The starting design was a 116-residue nanobody directed at dynein light chain.

Target: MADEEAGKEGEKKIVHVYPLVKHTDMNEEMRIEAIELSITACEKYSSNYEHAAKIIKENMDKKFGIYWHVVVGEGFGFEVSYETENILYLFFAGNLAIVLWKCS

Starting nanobody: QVQLQESGGGLVQAGGSLRLSCAASGNTEYIYIMGWYRQAPGKEREFVAGIIRSLTGYADSVKGRFTISRDNAKNTVYLQMNSLKPEDTAVYYCAAADIATLEQYWGQGTQVTVSS

Modelled complex:
Amino acid sequence: MADEEAGKEGEKKIVHVYPLVKHTDMNEEMRIEAIELSITACEKYSSNYEHAAKIIKENMDKKFGIYWHVVVGEGFGFEVSYETENILYLFFAGNLAIVLWKCS
Amino acid sequence: QVQLQESGGGLVQAGGSLRLSCAASGNTEYIYIMGWYRQAPGKEREFVAGIIRSLTGYADSVKGRFTISRDNAKNTVYLQMNSLKPEDTAVYYCAAADIATLEQYWGQGTQVTVSS
Repeated sequence: MADEEAGKEGEKKIVHVYPLVKHTDMNEEMRIEAIELSITACEKYSSNYEHAAKIIKENMDKKFGIYWHVVVGEGFGFEVSYETENILYLFFAGNLAIVLWKCS
Repeated sequence: QVQLQESGGGLVQAGGSLRLSCAASGNTEYIYIMGWYRQAPGKEREFVAGIIRSLTGYADSVKGRFTISRDNAKNTVYLQMNSLKPEDTAVYYCAAADIATLEQYWGQGTQVTVSS
């Protein structure tokens, strides 16, 4: 849980529906596509996160250009450099994290 | 704009069951993510269960006892709570997220009290 007291103490606080959607700067079209790809991959490979990540990455490369990276798992932290407007951090159902980012 | 309405809370003895409901109304086309959170007195709000399409997940403290489900025709998410314990006593909040606008929504909460 992050406190952003310095710059964020206006009348409307930043309220996150944690842990559903944690962070993204993707445009709307890319965001919807990426989320649907992620859900579909995790439904198909629910017992194999490595295969789910591979399928998400391959489809993102096809649709949005190469150099996507994907992590699927539980209980990890991350920090990555990424091309602006090309990150998505999903936290499904309280324990499954999916991070997608583009970086050449 | 989306509104969430919880129902189904109440008083129940330990070992008992309750079923919470949360109906979403308004512009629900991209409300892909729904879930339940709870807040006990003096504690921070914590995740209980979430659902996105067929994917579900649970906090460790409720796994095996609680089940989340969704009726898309009614835009309603459910939380079936079995084998309730006094430590499950809390206000339960429905939450939803719109993946197109990134807006997040909360219900008003429903009280669940589990007596020993």

Numbering runs sequentially along each chain, without an antibody numbering scheme. Every structure and outcome here is a model's prediction, untested by experiment.

The nanobody lay across a target helix and its neighbouring strands and loops. CDR2 met the target's Ile39, Glu43 and Phe92, CDR3 covered Val21, Arg31 and Ile35, and CDR1 touched Leu20, Ile32 and Glu36. The framework rested against the target's Val15, Val17 and Tyr18.

## Positions 53 and 101

The first mutant changed the nanobody's Arg53 to Asn and Thr101 to Trp. Arg53 had touched the target's Ile39, hydrogen-bonded to Thr40 and formed a salt bridge with Glu43, while Thr101 had no stable partner. Predicted binding was much weaker, with no reliable pose. Lost reach at 53 or added bulk at 101 could have been responsible.

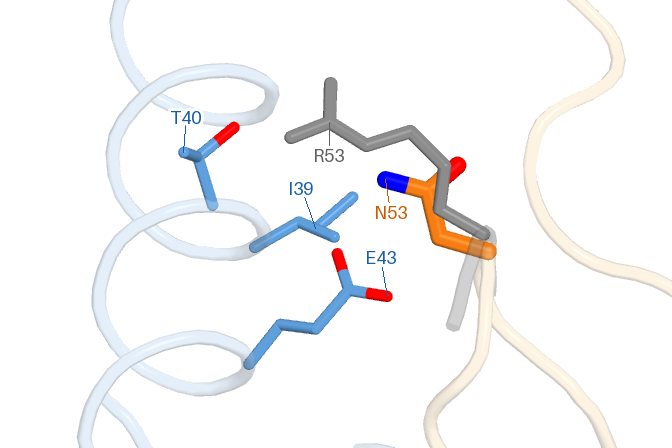
Arg53 to Asn near the target's Ile39, Thr40 and Glu43, with the old side chain gray, the new one orange and target residues blue. These views use one predicted model apiece and draw its polar contacts as dashes; only those that persist from model to model count as bonds in the text.

## Positions 54 and 58

Next came Ser54 to Pro and Tyr58 to Arg. Ser54 had hydrogen-bonded to the target's Glu43, partly through its backbone, and Tyr58 had grazed Ala93. Predicted binding weakened. Pro54 still touched Glu43 but, lacking a hydroxyl and a backbone NH, made neither hydrogen bond. That probably hurt, although Arg58 also found no lasting contact.

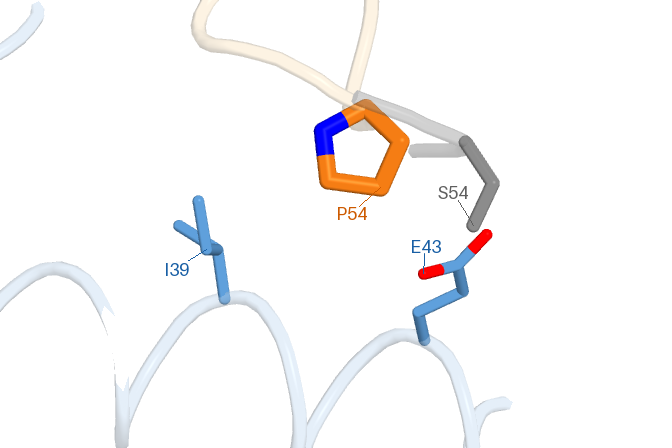
Ser54 to Pro beside the target's Ile39 and Glu43.

## Positions 30 and 55

Tyr30 to Gly was paired with Leu55 to Arg. Tyr30 had rested on the target's Ile32, and Leu55 against Cys42, Glu43 and Phe92. The mutant was predicted to bind far more weakly and could not be placed confidently. Removing a ring and pushing a charge into a largely nonpolar patch were both plausible causes.

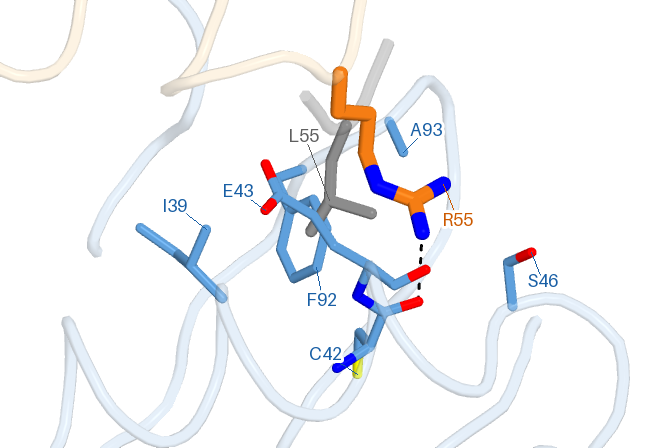
Leu55 to Arg among the target's Ile39, Cys42, Glu43, Ser46, Phe92 and Ala93.

## Position 34

Met34 to Ser altered a CDR1 residue with no consistent target contact. Predicted binding strengthened, making this the best design so far. Ser34 hydrogen-bonded to the backbone of the target's Tyr18, and the pose shifted. The nanobody's Tyr32 left Glu36 for Pro19, and its Ile52 gained Tyr18 and Pro19. A small hydroxyl side chain apparently let this loop come closer.

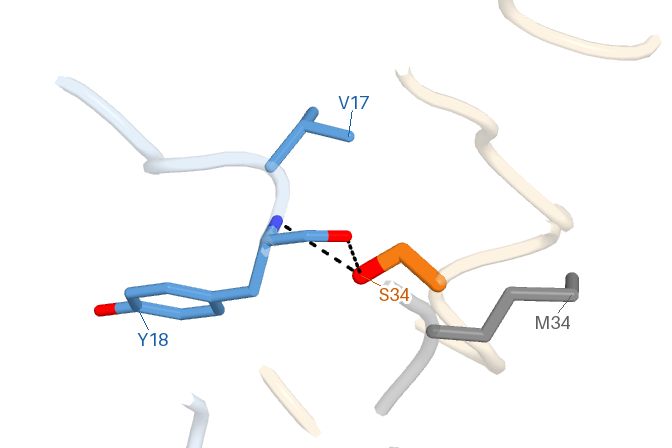
Met34 to Ser by the target's Val17 and Tyr18.

## Positions 34 and 100

On that background came Ser34 to Phe and Ala100 to Arg. Ser34 had held the target's Tyr18, while Ala100 had touched Glu28 and Ile32 and bonded through its backbone to Arg31. The prediction was for weaker binding. Arg100 added a salt bridge with Glu28, but Phe34 lost Tyr18 and several contacts reverted to the starting pattern, suggesting that the serine's loss outweighed any gain.

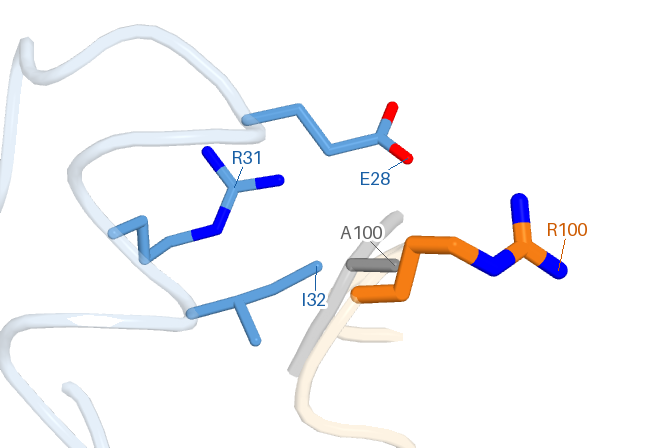
Ala100 to Arg with the target's Glu28, Arg31 and Ile32.

## Positions 53 and 55

This mutant combined Arg53 to Leu with Leu55 to Met. Arg53 had made polar contacts with the target's Glu36, Thr40 and Glu43, and Leu55 had lain against Cys42, Glu43 and Phe92. Binding was predicted to be stronger, and both mutations joined Ser34 in the best design so far. Leu53 packed against Ile39 and Glu43, while Met55 kept its predecessor's partners. The salt bridge was dispensable, and nonpolar fit may have improved, though neither mutation could be credited alone.

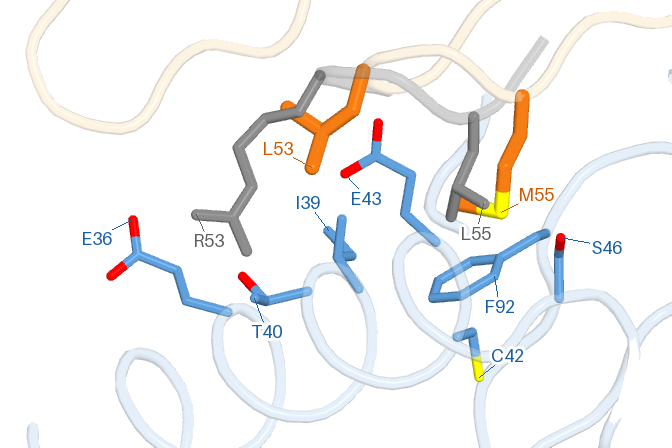
Arg53 to Leu and Leu55 to Met along the target's Glu36, Ile39, Thr40, Cys42, Glu43 and Phe92.

## Positions 34 and 97

Ser34 to Ile came with Ala97 to Met. The serine had bonded to the target's Tyr18, and the alanine had only brushed Val17, Tyr18 and Pro19. Predicted binding fell. Met97 reached Val21, but Ile34 lost Tyr18 and the nanobody's Tyr32 returned to Glu36. As with Met and Phe, a larger nonpolar residue at 34 seemed to prevent the closer fit.

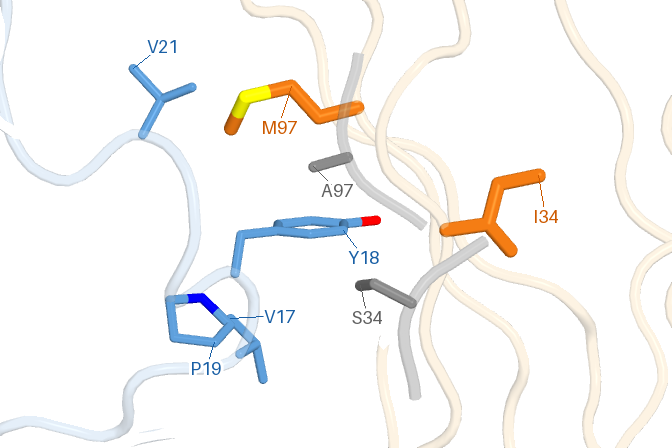
Ser34 to Ile and Ala97 to Met near the target's Val17, Tyr18, Pro19 and Val21.

## Position 102

Leu102 to Tyr replaced a CDR3 side chain nestled against the target's Val21 and Arg31. Predicted binding dropped sharply, and no trustworthy pose emerged. The ring was probably too large for the space.

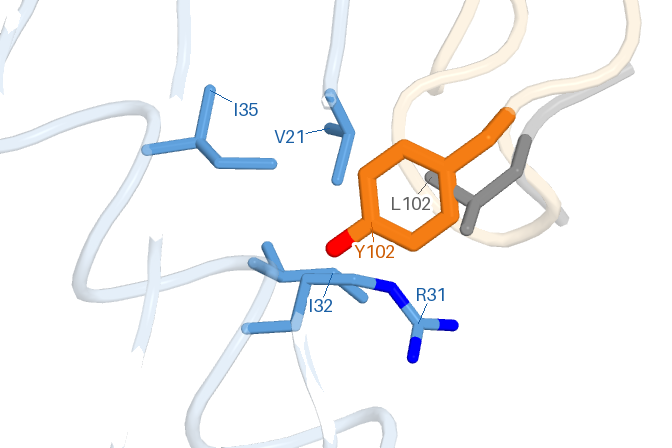
Leu102 to Tyr, laid onto the earlier design's pose, with the target's Val21, Arg31, Ile32 and Ile35.

## Positions 53 and 59

The next mutations were Leu53 to Phe and Ala59 to Leu. Leu53 had touched the target's Ile39 and Glu43, while Ala59 had no regular partner. Weaker binding was predicted. Phe53 kept the same partners and Leu59 gained none, so the contacts left the decline unexplained.

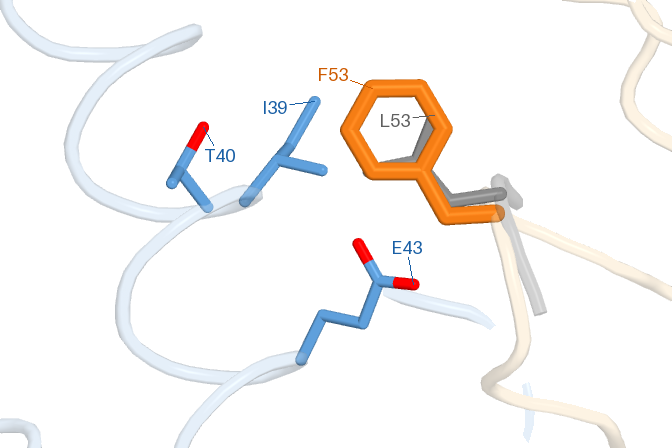
Leu53 to Phe against the target's Ile39, Thr40 and Glu43.

## Positions 52 and 55

Ile52 to Ser accompanied Met55 to Leu. Ile52 had spanned the target's Tyr18, Pro19, Ile39 and Phe92, and Met55 had touched Cys42, Glu43 and Phe92. Predicted binding was weaker. Ser52 reached only Phe92 and Ala93, and Leu55 moved to the target's Leu96. Since leucine had previously fitted at 55, shrinking residue 52 may have unsettled the loop.

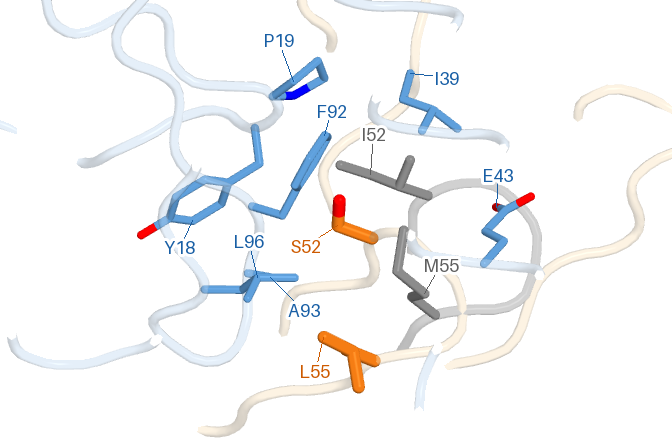
Ile52 to Ser and Met55 to Leu amid the target's Tyr18, Pro19, Ile39, Glu43, Phe92, Ala93 and Leu96.

## Position 102 again

Leu102 to Asn put a similarly sized polar group where leucine had met the target's Val21 and Arg31. The modelled binding was much weaker. Asn102 merely skimmed Leu20 and Val21, the pose shifted, and the nanobody's distant Met55 lost Cys42 and Phe92. Nonpolar packing here seemed to steady the whole interface.

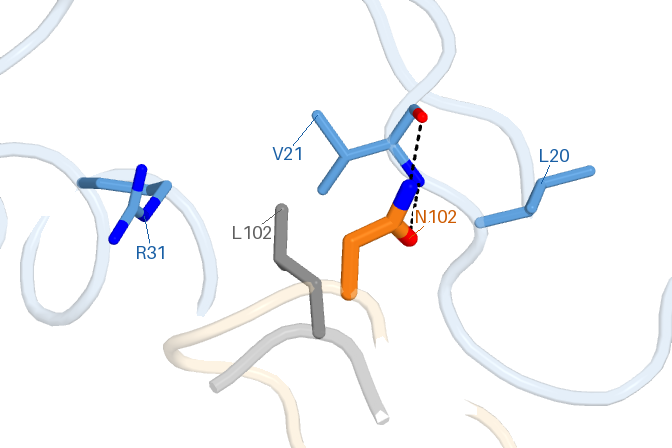
Leu102 to Asn near the target's Leu20, Val21 and Arg31.

## Position 102 revisited

Leu102 to Thr shortened the same side chain facing the target's Val21 and Arg31. Predicted binding weakened, though less severely than with Tyr or Asn. Thr102 retained both partners, perhaps through its methyl group, but probably filled the space less well than leucine.

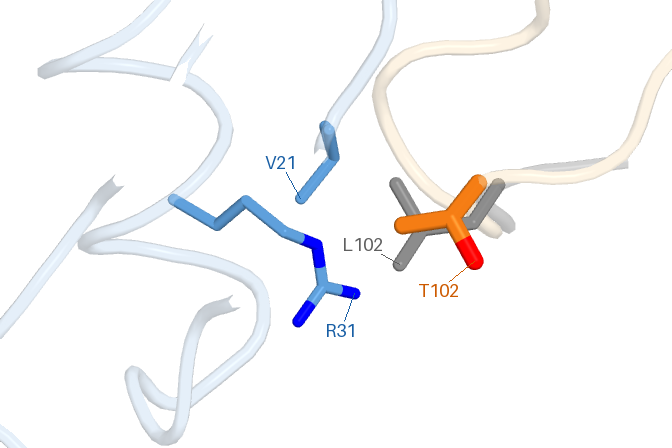
Leu102 to Thr beside the target's Val21 and Arg31.

## Positions 57 and 104

Gly57 to Met was tried with Gln104 to Phe. Gly57 had made no persistent contact, and Gln104 had rested on the target's Val17. This mutant was predicted to bind more weakly. Met57 reached Val15, Val17, Ala93 and Gly94, while Phe104 moved to Tyr18. The pose shifted and the nanobody's Tyr37 lost its bond to the His16 backbone, so the new contacts may have displaced better ones.

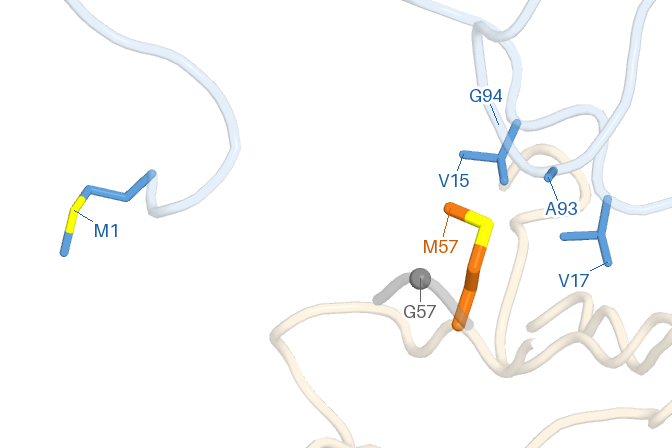
Gly57 to Met among the target's Met1, Val15, Val17, Ala93 and Gly94.

## Positions 52 and 57

Ile52 to Leu was combined with Gly57 to His. Ile52 had touched the target's Tyr18, Pro19, Ile39 and Phe92, whereas Gly57 lacked a steady partner. Predicted binding grew stronger, and this became the best design so far. Leu52 kept Pro19 and Phe92, and His57 settled against Ala93 and Gly94. Histidine may have covered spare surface without disturbing the pose, but the two effects were not separated.

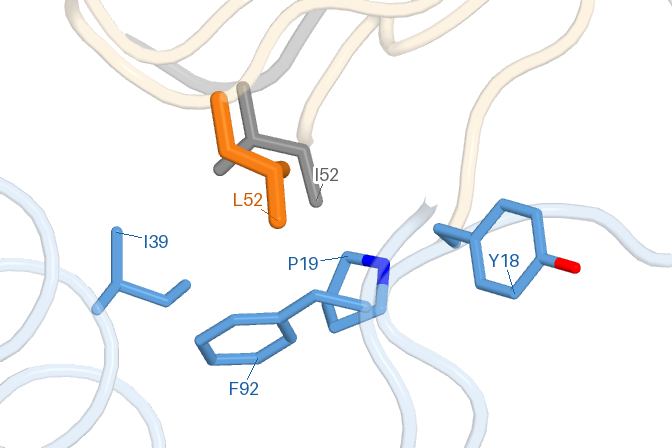
Ile52 to Leu with the target's Tyr18, Pro19, Ile39 and Phe92.

## Positions 30 and 32

In CDR1, the mutations were Tyr30 to Ile and Tyr32 to Asp. Tyr30 had contacted the target's Ile32, and Tyr32 its Pro19 and Ile39. Predicted binding was far weaker, with no dependable pose. Losing both rings probably cost packing, and Asp32 may have been repelled by the target's Glu36.

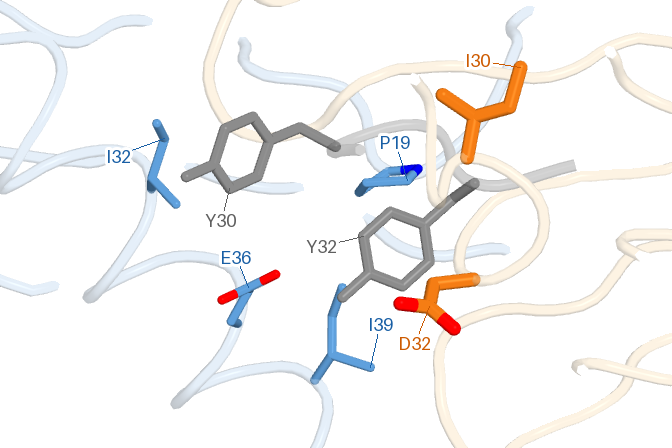
Tyr30 to Ile and Tyr32 to Asp, laid onto the earlier design's pose, near the target's Pro19, Ile32, Glu36 and Ile39.

## Positions 32 and 52

Tyr32 to Trp and Leu52 to Phe enlarged two residues touching the target's Pro19, the first also meeting Ile39 and the second Phe92. Much weaker binding was predicted. Trp32 kept its partners and Phe52 added Tyr18 and Ala93, but the nanobody's Ile99 lost its backbone bond to Arg31, and its Glu44 approached the target's like-charged Glu11. The extra bulk may have pried other contacts apart.

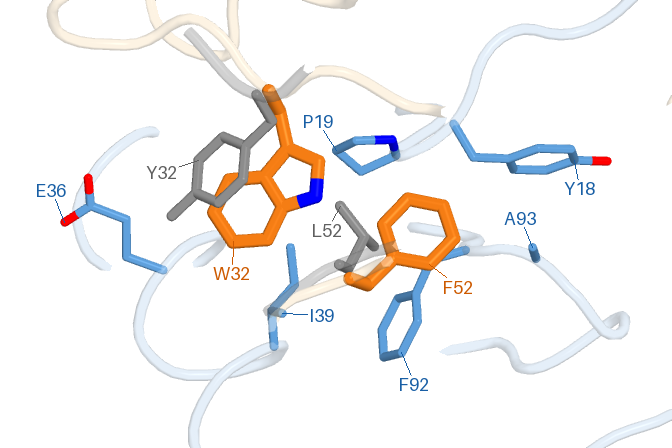
Tyr32 to Trp and Leu52 to Phe around the target's Tyr18, Pro19, Glu36, Ile39, Phe92 and Ala93.

## What the predictions favored

The overall best design carried Met34 to Ser, Ile52 to Leu, Arg53 to Leu, Leu55 to Met and Gly57 to His. Its modelled interface was confident, and its predicted binding was much stronger than at the start.

Final nanobody: QVQLQESGGGLVQAGGSLRLSCAASGNTEYIYISGWYRQAPGKEREFVAGILLSMTHYADSVKGRFTISRDNAKNTVYLQMNSLKPEDTAVYYCAAADIATLEQYWGQGTQVTVSS

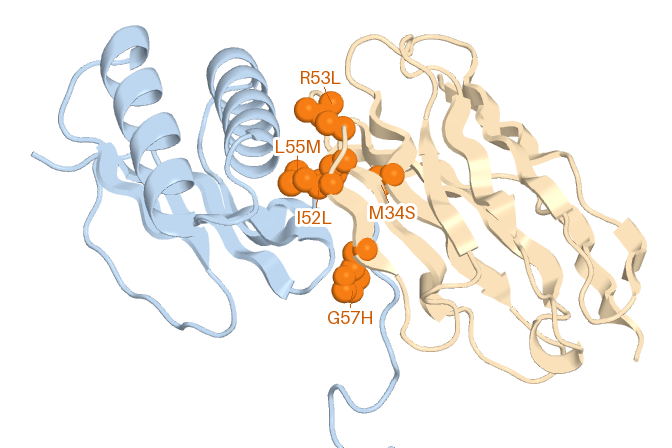
The final complex, with the target pale blue, the nanobody pale orange and side chains changed from the start as orange spheres.

The predictions favored medium-sized nonpolar side chains at nanobody positions 52, 53 and 55, covering the target's Pro19, Ile39, Cys42 and Phe92, and leucine at 102 against Val21 and Arg31. They favored serines at 34 and 54 for hydrogen bonds to the target's Tyr18 backbone and Glu43, with histidine at 57 beside Ala93 and Gly94. The nanobody's Tyr30 and Tyr32, its backbone bonds from 99 and 100 to Arg31, and its framework contacts with Val15 and Val17 appeared worth keeping.

They argued against large nonpolar residues at 34 and bulky or polar replacements at 102. With less certainty, because the mutations came in pairs, they also disfavored proline at 54, charges at 32 or 55, and enlarging 32 and 52 together.